An antibody aimed at this site on RsfS, the ribosomal silencing factor of Gammaproteobacteria, faces two kinds of chemistry. Leucines and aromatic rings offer greasy surface to cover, while neighboring loops carry hydroxyls, charges and backbone groups that are costly to take away from water.

The target sequence is: MNSKQLLDFAIDKVDDMKARDIVKLDVRETSSITDYLVICSGNSKRHVQSIAEHVAKEARHAGETPLGHEGQDAGEWVLVDLGDVVVHVMQDQTRDFYDLEKLWG

The starting antibody Fv is: VH: EVQLVESGGGLVKPGGSLRLSCAASGFTFSTYLMHWVRQTPEKRLEWVATIRYDGKKKYFPDSVKGRFTISRDNAKNSLYLQMNSLRAEDTAVYYCARNYPELIPGPLEAMGVWGQGTTVTVSS VL: DIVMTQTPLSLSVTPGQPASISCKSSQRFPQSKEYSFLNWYLQKPGQSPQLLIYYNSYRASGVPDRFSGSGSGTDFTLKISRVEAEDVGVYYCMQDYKKPKTFGGGTKVEIK

Predicted structure:
Amino acid sequence: MNSKQLLDFAIDKVDDMKARDIVKLDVRETSSITDYLVICSGNSKRHVQSIAEHVAKEARHAGETPLGHEGQDAGEWVLVDLGDVVVHVMQDQTRDFYDLEKLWG
Amino acid sequence: EVQLVESGGGLVKPGGSLRLSCAASGFTFSTYLMHWVRQTPEKRLEWVATIRYDGKKKYFPDSVKGRFTISRDNAKNSLYLQMNSLRAEDTAVYYCARNYPELIPGPLEAMGVWGQGTTVTVSS
Amino acid sequence: DIVMTQTPLSLSVTPGQPASISCKSSQRFPQSKEYSFLNWYLQKPGQSPQLLIYYNSYRASGVPDRFSGSGSGTDFTLKISRVEAEDVGVYYCMQDYKKPKTFGGGTKVEIK
Repeated sequence: MNSKQLLDFAIDKVDDMKARDIVKLDVRETSSITDYLVICSGNSKRHVQSIAEHVAKEARHAGETPLGHEGQDAGEWVLVDLGDVVVHVMQDQTRDFYDLEKLWG
Repeated sequence: EVQLVESGGGLVKPGGSLRLSCAASGFTFSTYLMHWVRQTPEKRLEWVATIRYDGKKKYFPDSVKGRFTISRDNAKNSLYLQMNSLRAEDTAVYYCARNYPELIPGPLEAMGVWGQGTTVTVSS
Repeated sequence: DIVMTQTPLSLSVTPGQPASISCKSSQRFPQSKEYSFLNWYLQKPGQSPQLLIYYNSYRASGVPDRFSGSGSGTDFTLKISRVEAEDVGVYYCMQDYKKPKTFGGGTKVEIK
């Protein structure tokens, strides 16, 4: 997939799992690593884990094997690195505390 | 056990060319963003180039853009800097650097591991 | 290009005393809590640079907790709570907010 297709794919997969407050950020002017960040919320540790697991699993099936998958065990903040897209799934209190949109937006 | 070893430095006349190599070991080279950074005789640090893990995205400051090319061979764990049309101001110690692999709170671009450096002198 | 200005150019510190190094940027950086696009490096005598602090406030692996980074906007500070002999060298800040990545001019730290 090209980076825009991968962005749309990632958004679709977090949405499949009922992720809340899905935000996409174009970071190409700042980052040499990735093109887009996808930030979304889960309702619980298990929901965050489930969203991230679904993204990673579906990416593998689509031939977009994740480069990284971090934070899965803790479940407060899980990320899935798809190369051109990095997906951040967080519980609300963690998302509000770090406010990635303020840093990267 | 993580090591980066630069080579290929030397004395060259203005307008000449050099190719620097960086041999990597002790880590999975193919998953890392890699950088070249140079240190001038005045001890200033200058970023020179960055290449993404897949070699498809390459970045340079205007001072070297069009003259320098960065490449990597992931099968050989090797990073390269081709320097053409060299100028006196390119005289420096050239460091190969591995990105620090932090993704929280987002993708970091900082030089986490540095090689020992290789010296390039551009002089008439 | 973003210009990074370090002060002082050098400082001499009595062992066990604190030290503070300033880095000012020519542009404001975005910030979330203490995270920003500001990094610190130390180059010890005869060695290559090493990463000390990333995202303004996080210590790189193996860096002692006497090192801390702070600041926001255009004004950033590296502090060493109790300077030791092994802390001698040149300290550089670096920004990774906008390309080209740029370093400060360096601050030499010596023991007196």

Binder residues are marked HC (heavy chain) or LC (light chain), and numbering runs sequentially along each chain. Every structure and binding effect here is computed, with nothing measured.

## HC E109L

Can leucine replace this CDR-H3 glutamate? HC E109L is predicted to be harmful. Glutamate lies against target S31, S32 and I33 and hydrogen bonds to both the side chain and backbone of target S32. Leucine still touches that serine but cannot form either bond, which probably explains the cost.

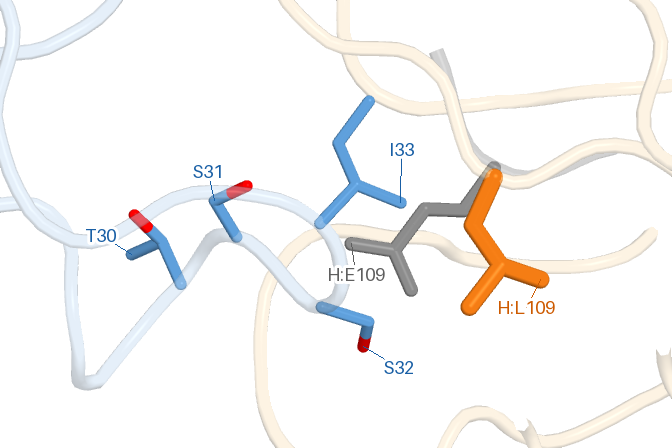
HC E109L beside target T30, S31, S32 and I33, with the old side chain gray, the new one orange and target residues blue. Each close-up shows one of several predicted models, with close polar atoms joined by dashes; the discussion ignores those that don't recur across predictions.

## LC S32L

What about leucine for a CDR-L1 serine? LC S32L is also predicted to be harmful. Serine hydrogen bonds to the backbone of target Y98 and D99 and rests on target L103. Leucine contacts target D99 and L103, apparently too little to repay the lost bonds.

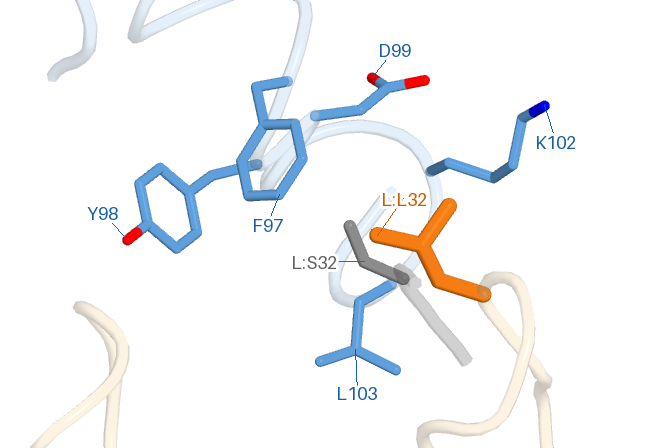
LC S32L with target F97, Y98, D99, K102 and L103.

## LC D96S

What happens when a CDR-L3 aspartate becomes serine? LC D96S is predicted to be helpful, and this variant becomes the best design so far. Both residues only graze target T30, so direct contacts do not explain the gain. Removing a negative charge from a partly enclosed spot is one possible reason.

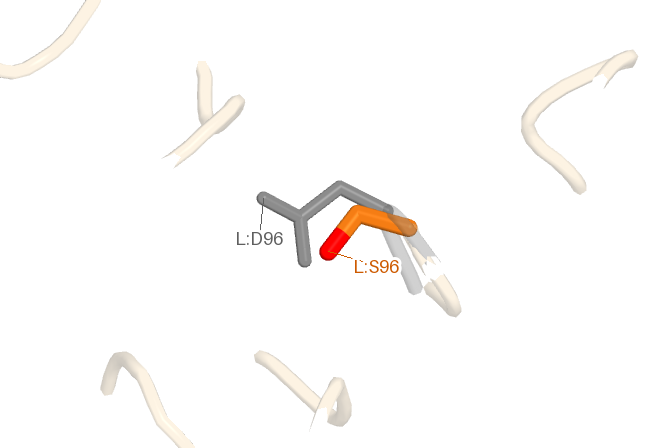
LC D96S, with no target residue close enough to draw.

## LC S96T

Does an extra methyl group matter here? LC S96T is predicted to be harmless but no improvement, so serine stays. Threonine remains at the fringe of target T30. Elsewhere, HC E109 meets target I33 and LC K101 hydrogen bonds to target S32, without evident benefit.

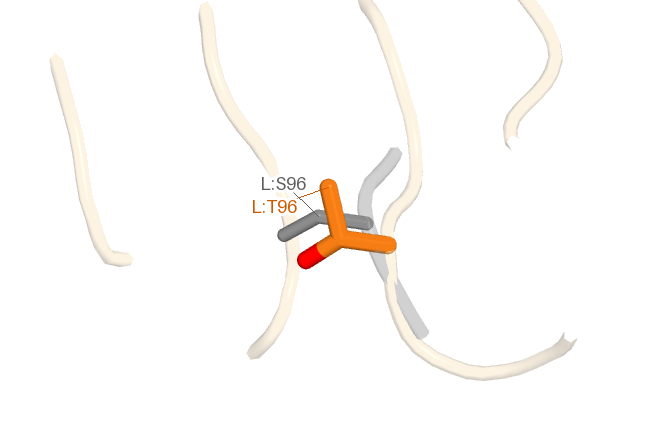
LC S96T, with no target residue near enough to show.

## LC F37R

How does arginine fare in place of a CDR-L1 ring? The prediction for LC F37R is harmful. Phenylalanine nestles against target T30, L103 and W104. Arginine keeps the tryptophan contact and hydrogen bonds to the other two, but HC R52 loses its hold on target I33, and LC Y97 its bond to target T30. The new bonds seem a poor trade for a ring suited to this largely greasy patch.

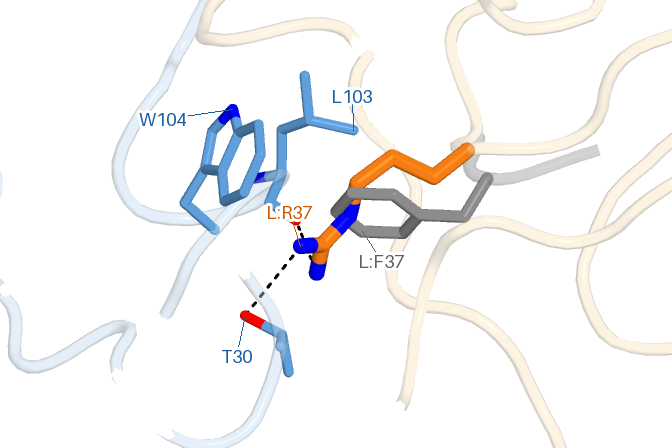
LC F37R among target T30, L103 and W104.

## LC P30V

Can valine stand in for the CDR-L1 proline? LC P30V is predicted to be harmful. Contact shifts from target L103 to target K102. Proline restricts the backbone and may hold the loop against the leucine in a way valine cannot.

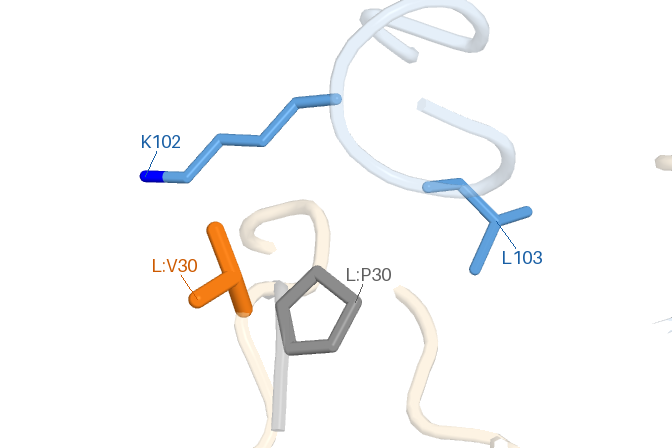
LC P30V next to target K102 and L103.

## LC K101R

Does it matter which positive residue sits here in CDR-L3? LC K101R is predicted to be helpful and joins LC D96S in the best design so far. Lysine only brushes target S32, whereas arginine hydrogen bonds to it and to the backbone of target T30. Its broad guanidinium group has several donors, which likely lets it bridge the two.

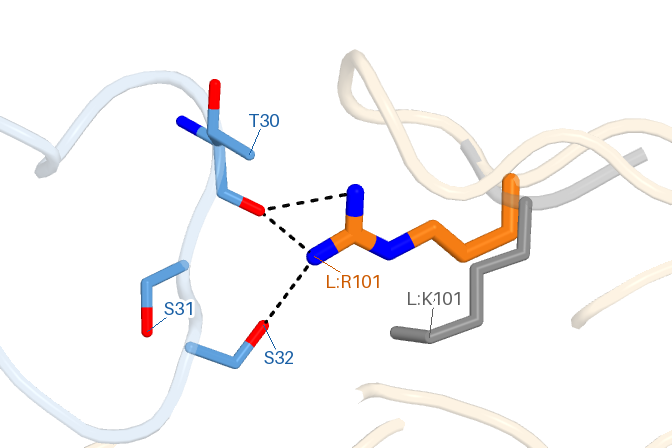
LC K101R alongside target T30, S31 and S32.

## LC S32M

What does methionine do at the CDR-L1 serine? LC S32M is predicted to be harmless, though with no gain it is not kept. The bonds to the backbone of target Y98 and D99 give way to packing across target Y98, D99, K102 and L103, and HC K57 gains a salt bridge to target D84. Flexible methionine reaches more of this surface than leucine did, perhaps enough to offset the missing bonds.

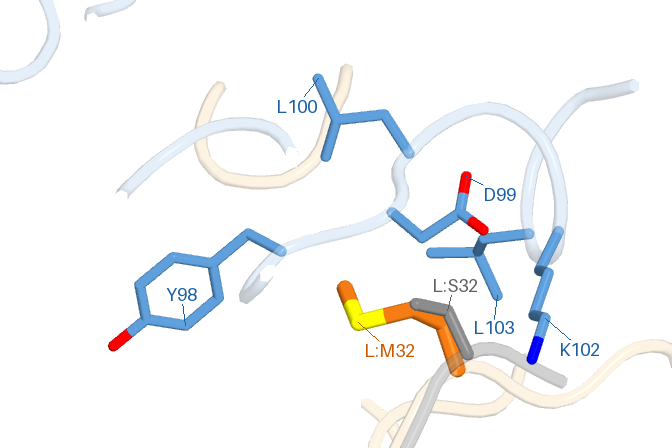
LC S32M with target Y98, D99, L100, K102 and L103.

## LC P30I

How does isoleucine compare with the CDR-L1 proline? LC P30I is predicted to be very harmful. Where proline sat against target L103, isoleucine merely skims target K102, L103 and G105. Nearby LC S32 also loses its hydrogen bonds and packing. Together with the valine result, this suggests that proline positions the loop.

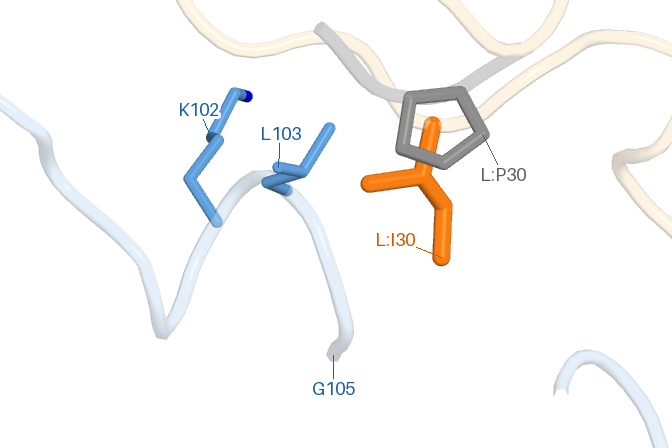
LC P30I near target K102, L103 and G105.

## LC K98P

What if a CDR-L3 lysine becomes proline? LC K98P is predicted to be severely harmful. Lysine forms a salt bridge with target E29, which proline cannot supply. Proline might also distort the loop, but this variant cannot be placed reliably on the target, so its contacts are unknown.

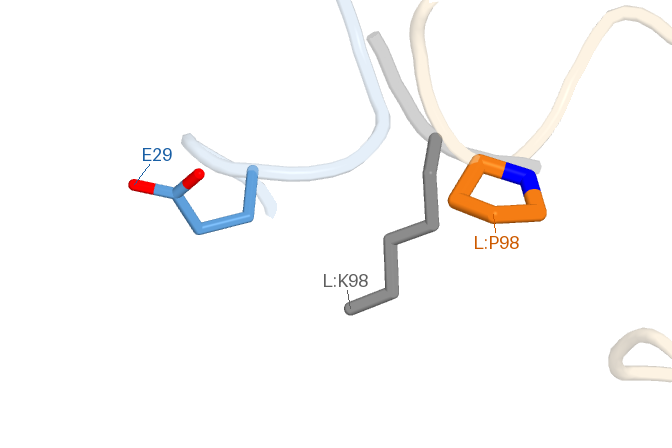
LC K98P with target E29.

## HC Y53N

Can asparagine take over from a CDR-H2 tyrosine? HC Y53N comes out as harmful in the prediction. Tyrosine leans on target L67, which the shorter, polar asparagine hardly reaches. HC L33 also loses contact with target S32. A new salt bridge from HC K57 to target D84 apparently cannot make up for the lost packing.

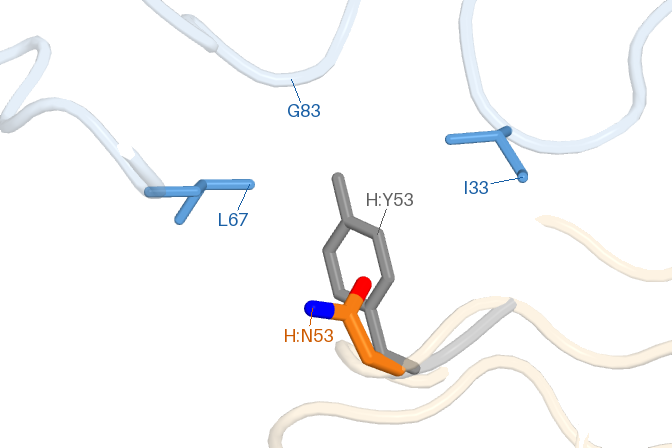
HC Y53N with target I33, L67 and G83.

## LC K99R

What does arginine change at another CDR-L3 lysine? LC K99R is predicted to be helpful and is carried into the best design so far. Both residues hydrogen bond to the backbone of target R28 and S31. Arginine also turns simple contact with target S32 into a hydrogen bond, the likely source of the gain.

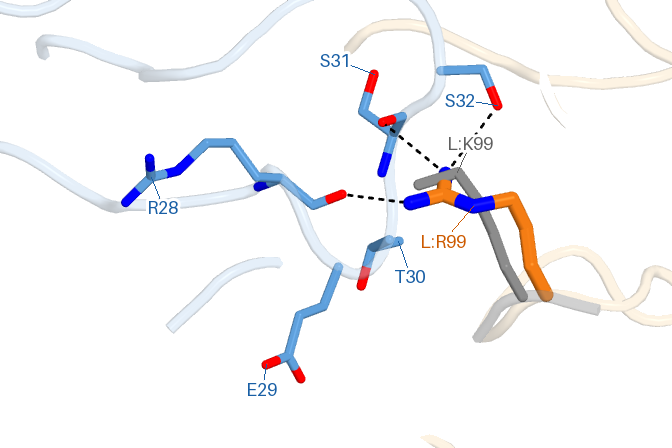
LC K99R beside target R28 through S32.

## HC R52S

Is serine enough in place of the CDR-H2 arginine? HC R52S is predicted to be harmful. Arginine lies against target I33, bonds to its backbone and forms a salt bridge with target D84. Serine, probably too short, makes no lasting contact, although HC K57 picks up a bridge to that aspartate.

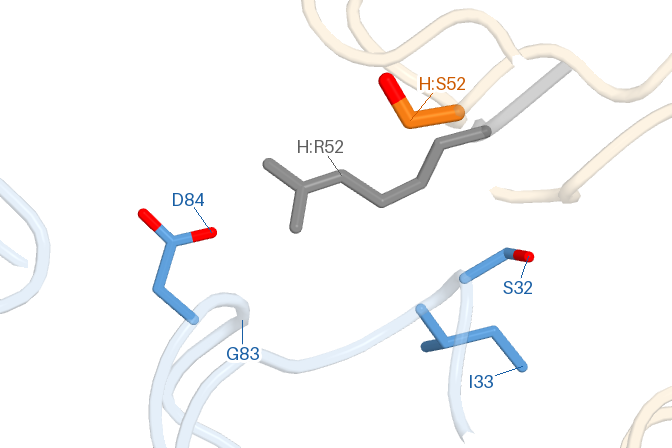
HC R52S with target S32, I33, G83 and D84.

## LC S96D

With both new arginines present, what does restoring aspartate do? LC S96D is predicted to be harmful. The position still scarcely meets target T30, but HC R52 loses its bond to target I33, and HC P105 loses its contacts with target L103 and W104. Since serine and threonine are both tolerated, the charge may be unsettling neighboring loops.

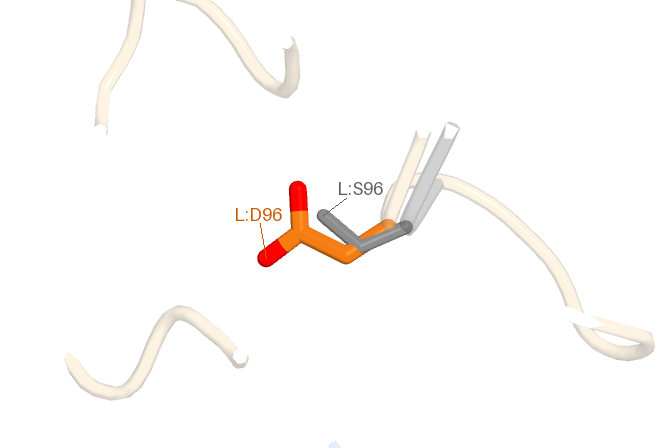
LC S96D, with no target residue within drawing distance.

## LC Y97L

Does this CDR-L3 position need its ring? LC Y97L is predicted to be harmless, with no advantage, so tyrosine remains. Both residues hydrogen bond to target T30 through their own backbone, which plausibly makes the side chain less important.

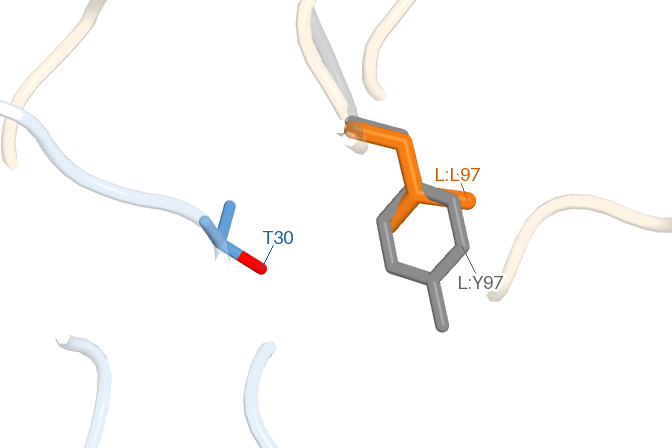
LC Y97L next to target T30.

## HC P107L

What follows when a CDR-H3 proline becomes leucine? HC P107L is predicted to be harmful. Leucine keeps contact with target W104 but trades target I33 and T34 for target L37 and L100. Meanwhile HC L103 comes away from target L79, and HC P105 from target L103 and W104, suggesting a shift in the loop.

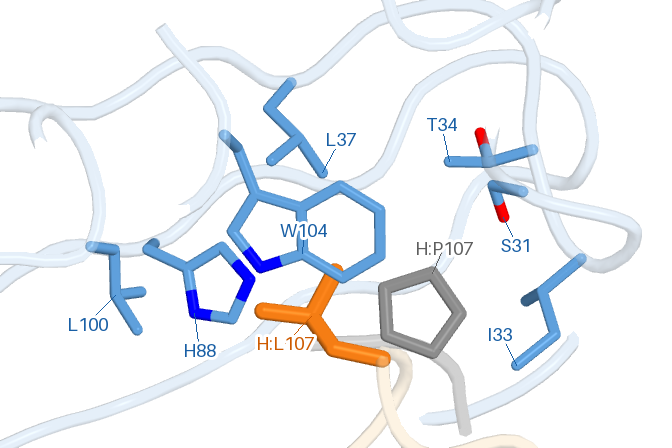
HC P107L among target residues including I33, T34, L37, L100 and W104.

## What this target wants

The best design overall combines LC D96S, LC K99R and LC K101R. It is predicted to be far better than the start, with a confidently modelled interface.

Its sequence is: VH: EVQLVESGGGLVKPGGSLRLSCAASGFTFSTYLMHWVRQTPEKRLEWVATIRYDGKKKYFPDSVKGRFTISRDNAKNSLYLQMNSLRAEDTAVYYCARNYPELIPGPLEAMGVWGQGTTVTVSS VL: DIVMTQTPLSLSVTPGQPASISCKSSQRFPQSKEYSFLNWYLQKPGQSPQLLIYYNSYRASGVPDRFSGSGSGTDFTLKISRVEAEDVGVYYCMQSYKRPRTFGGGTKVEIK

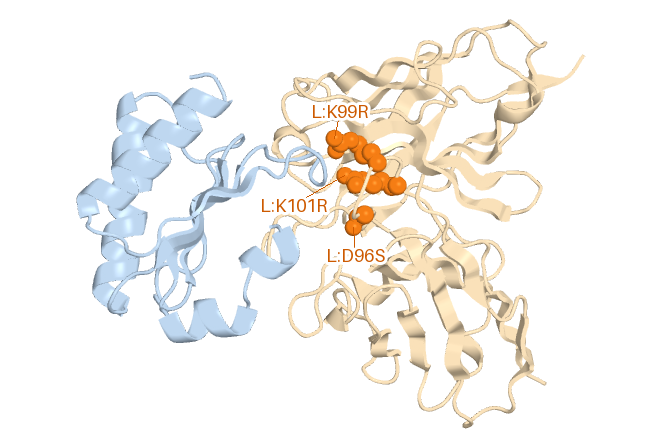
The whole final complex, with the target pale blue, the binder pale orange and side chains that differ from the start as orange spheres.

Along the target loop from R28 to I33, the predictions favor side chains that make several polar contacts: arginine at LC 99, LC 101 and HC 52, and glutamate at HC 109. They also favor a small neutral residue at LC 96 and keeping LC K98 opposite target E29.

On the greasy surfaces, they favor rings: LC F37 against target L103 and W104, HC Y53 against target L67, and prolines at LC 30 and HC 107, which probably shape their loops. There is room for leucine at LC 97 and methionine at LC 32.

The predictions argue most strongly against isoleucine at LC 30 and proline at LC 98. They also discourage aspartate at LC 96, arginine at LC 37, and leucine in place of the hydrogen bonding side chains at HC 109 and LC 32.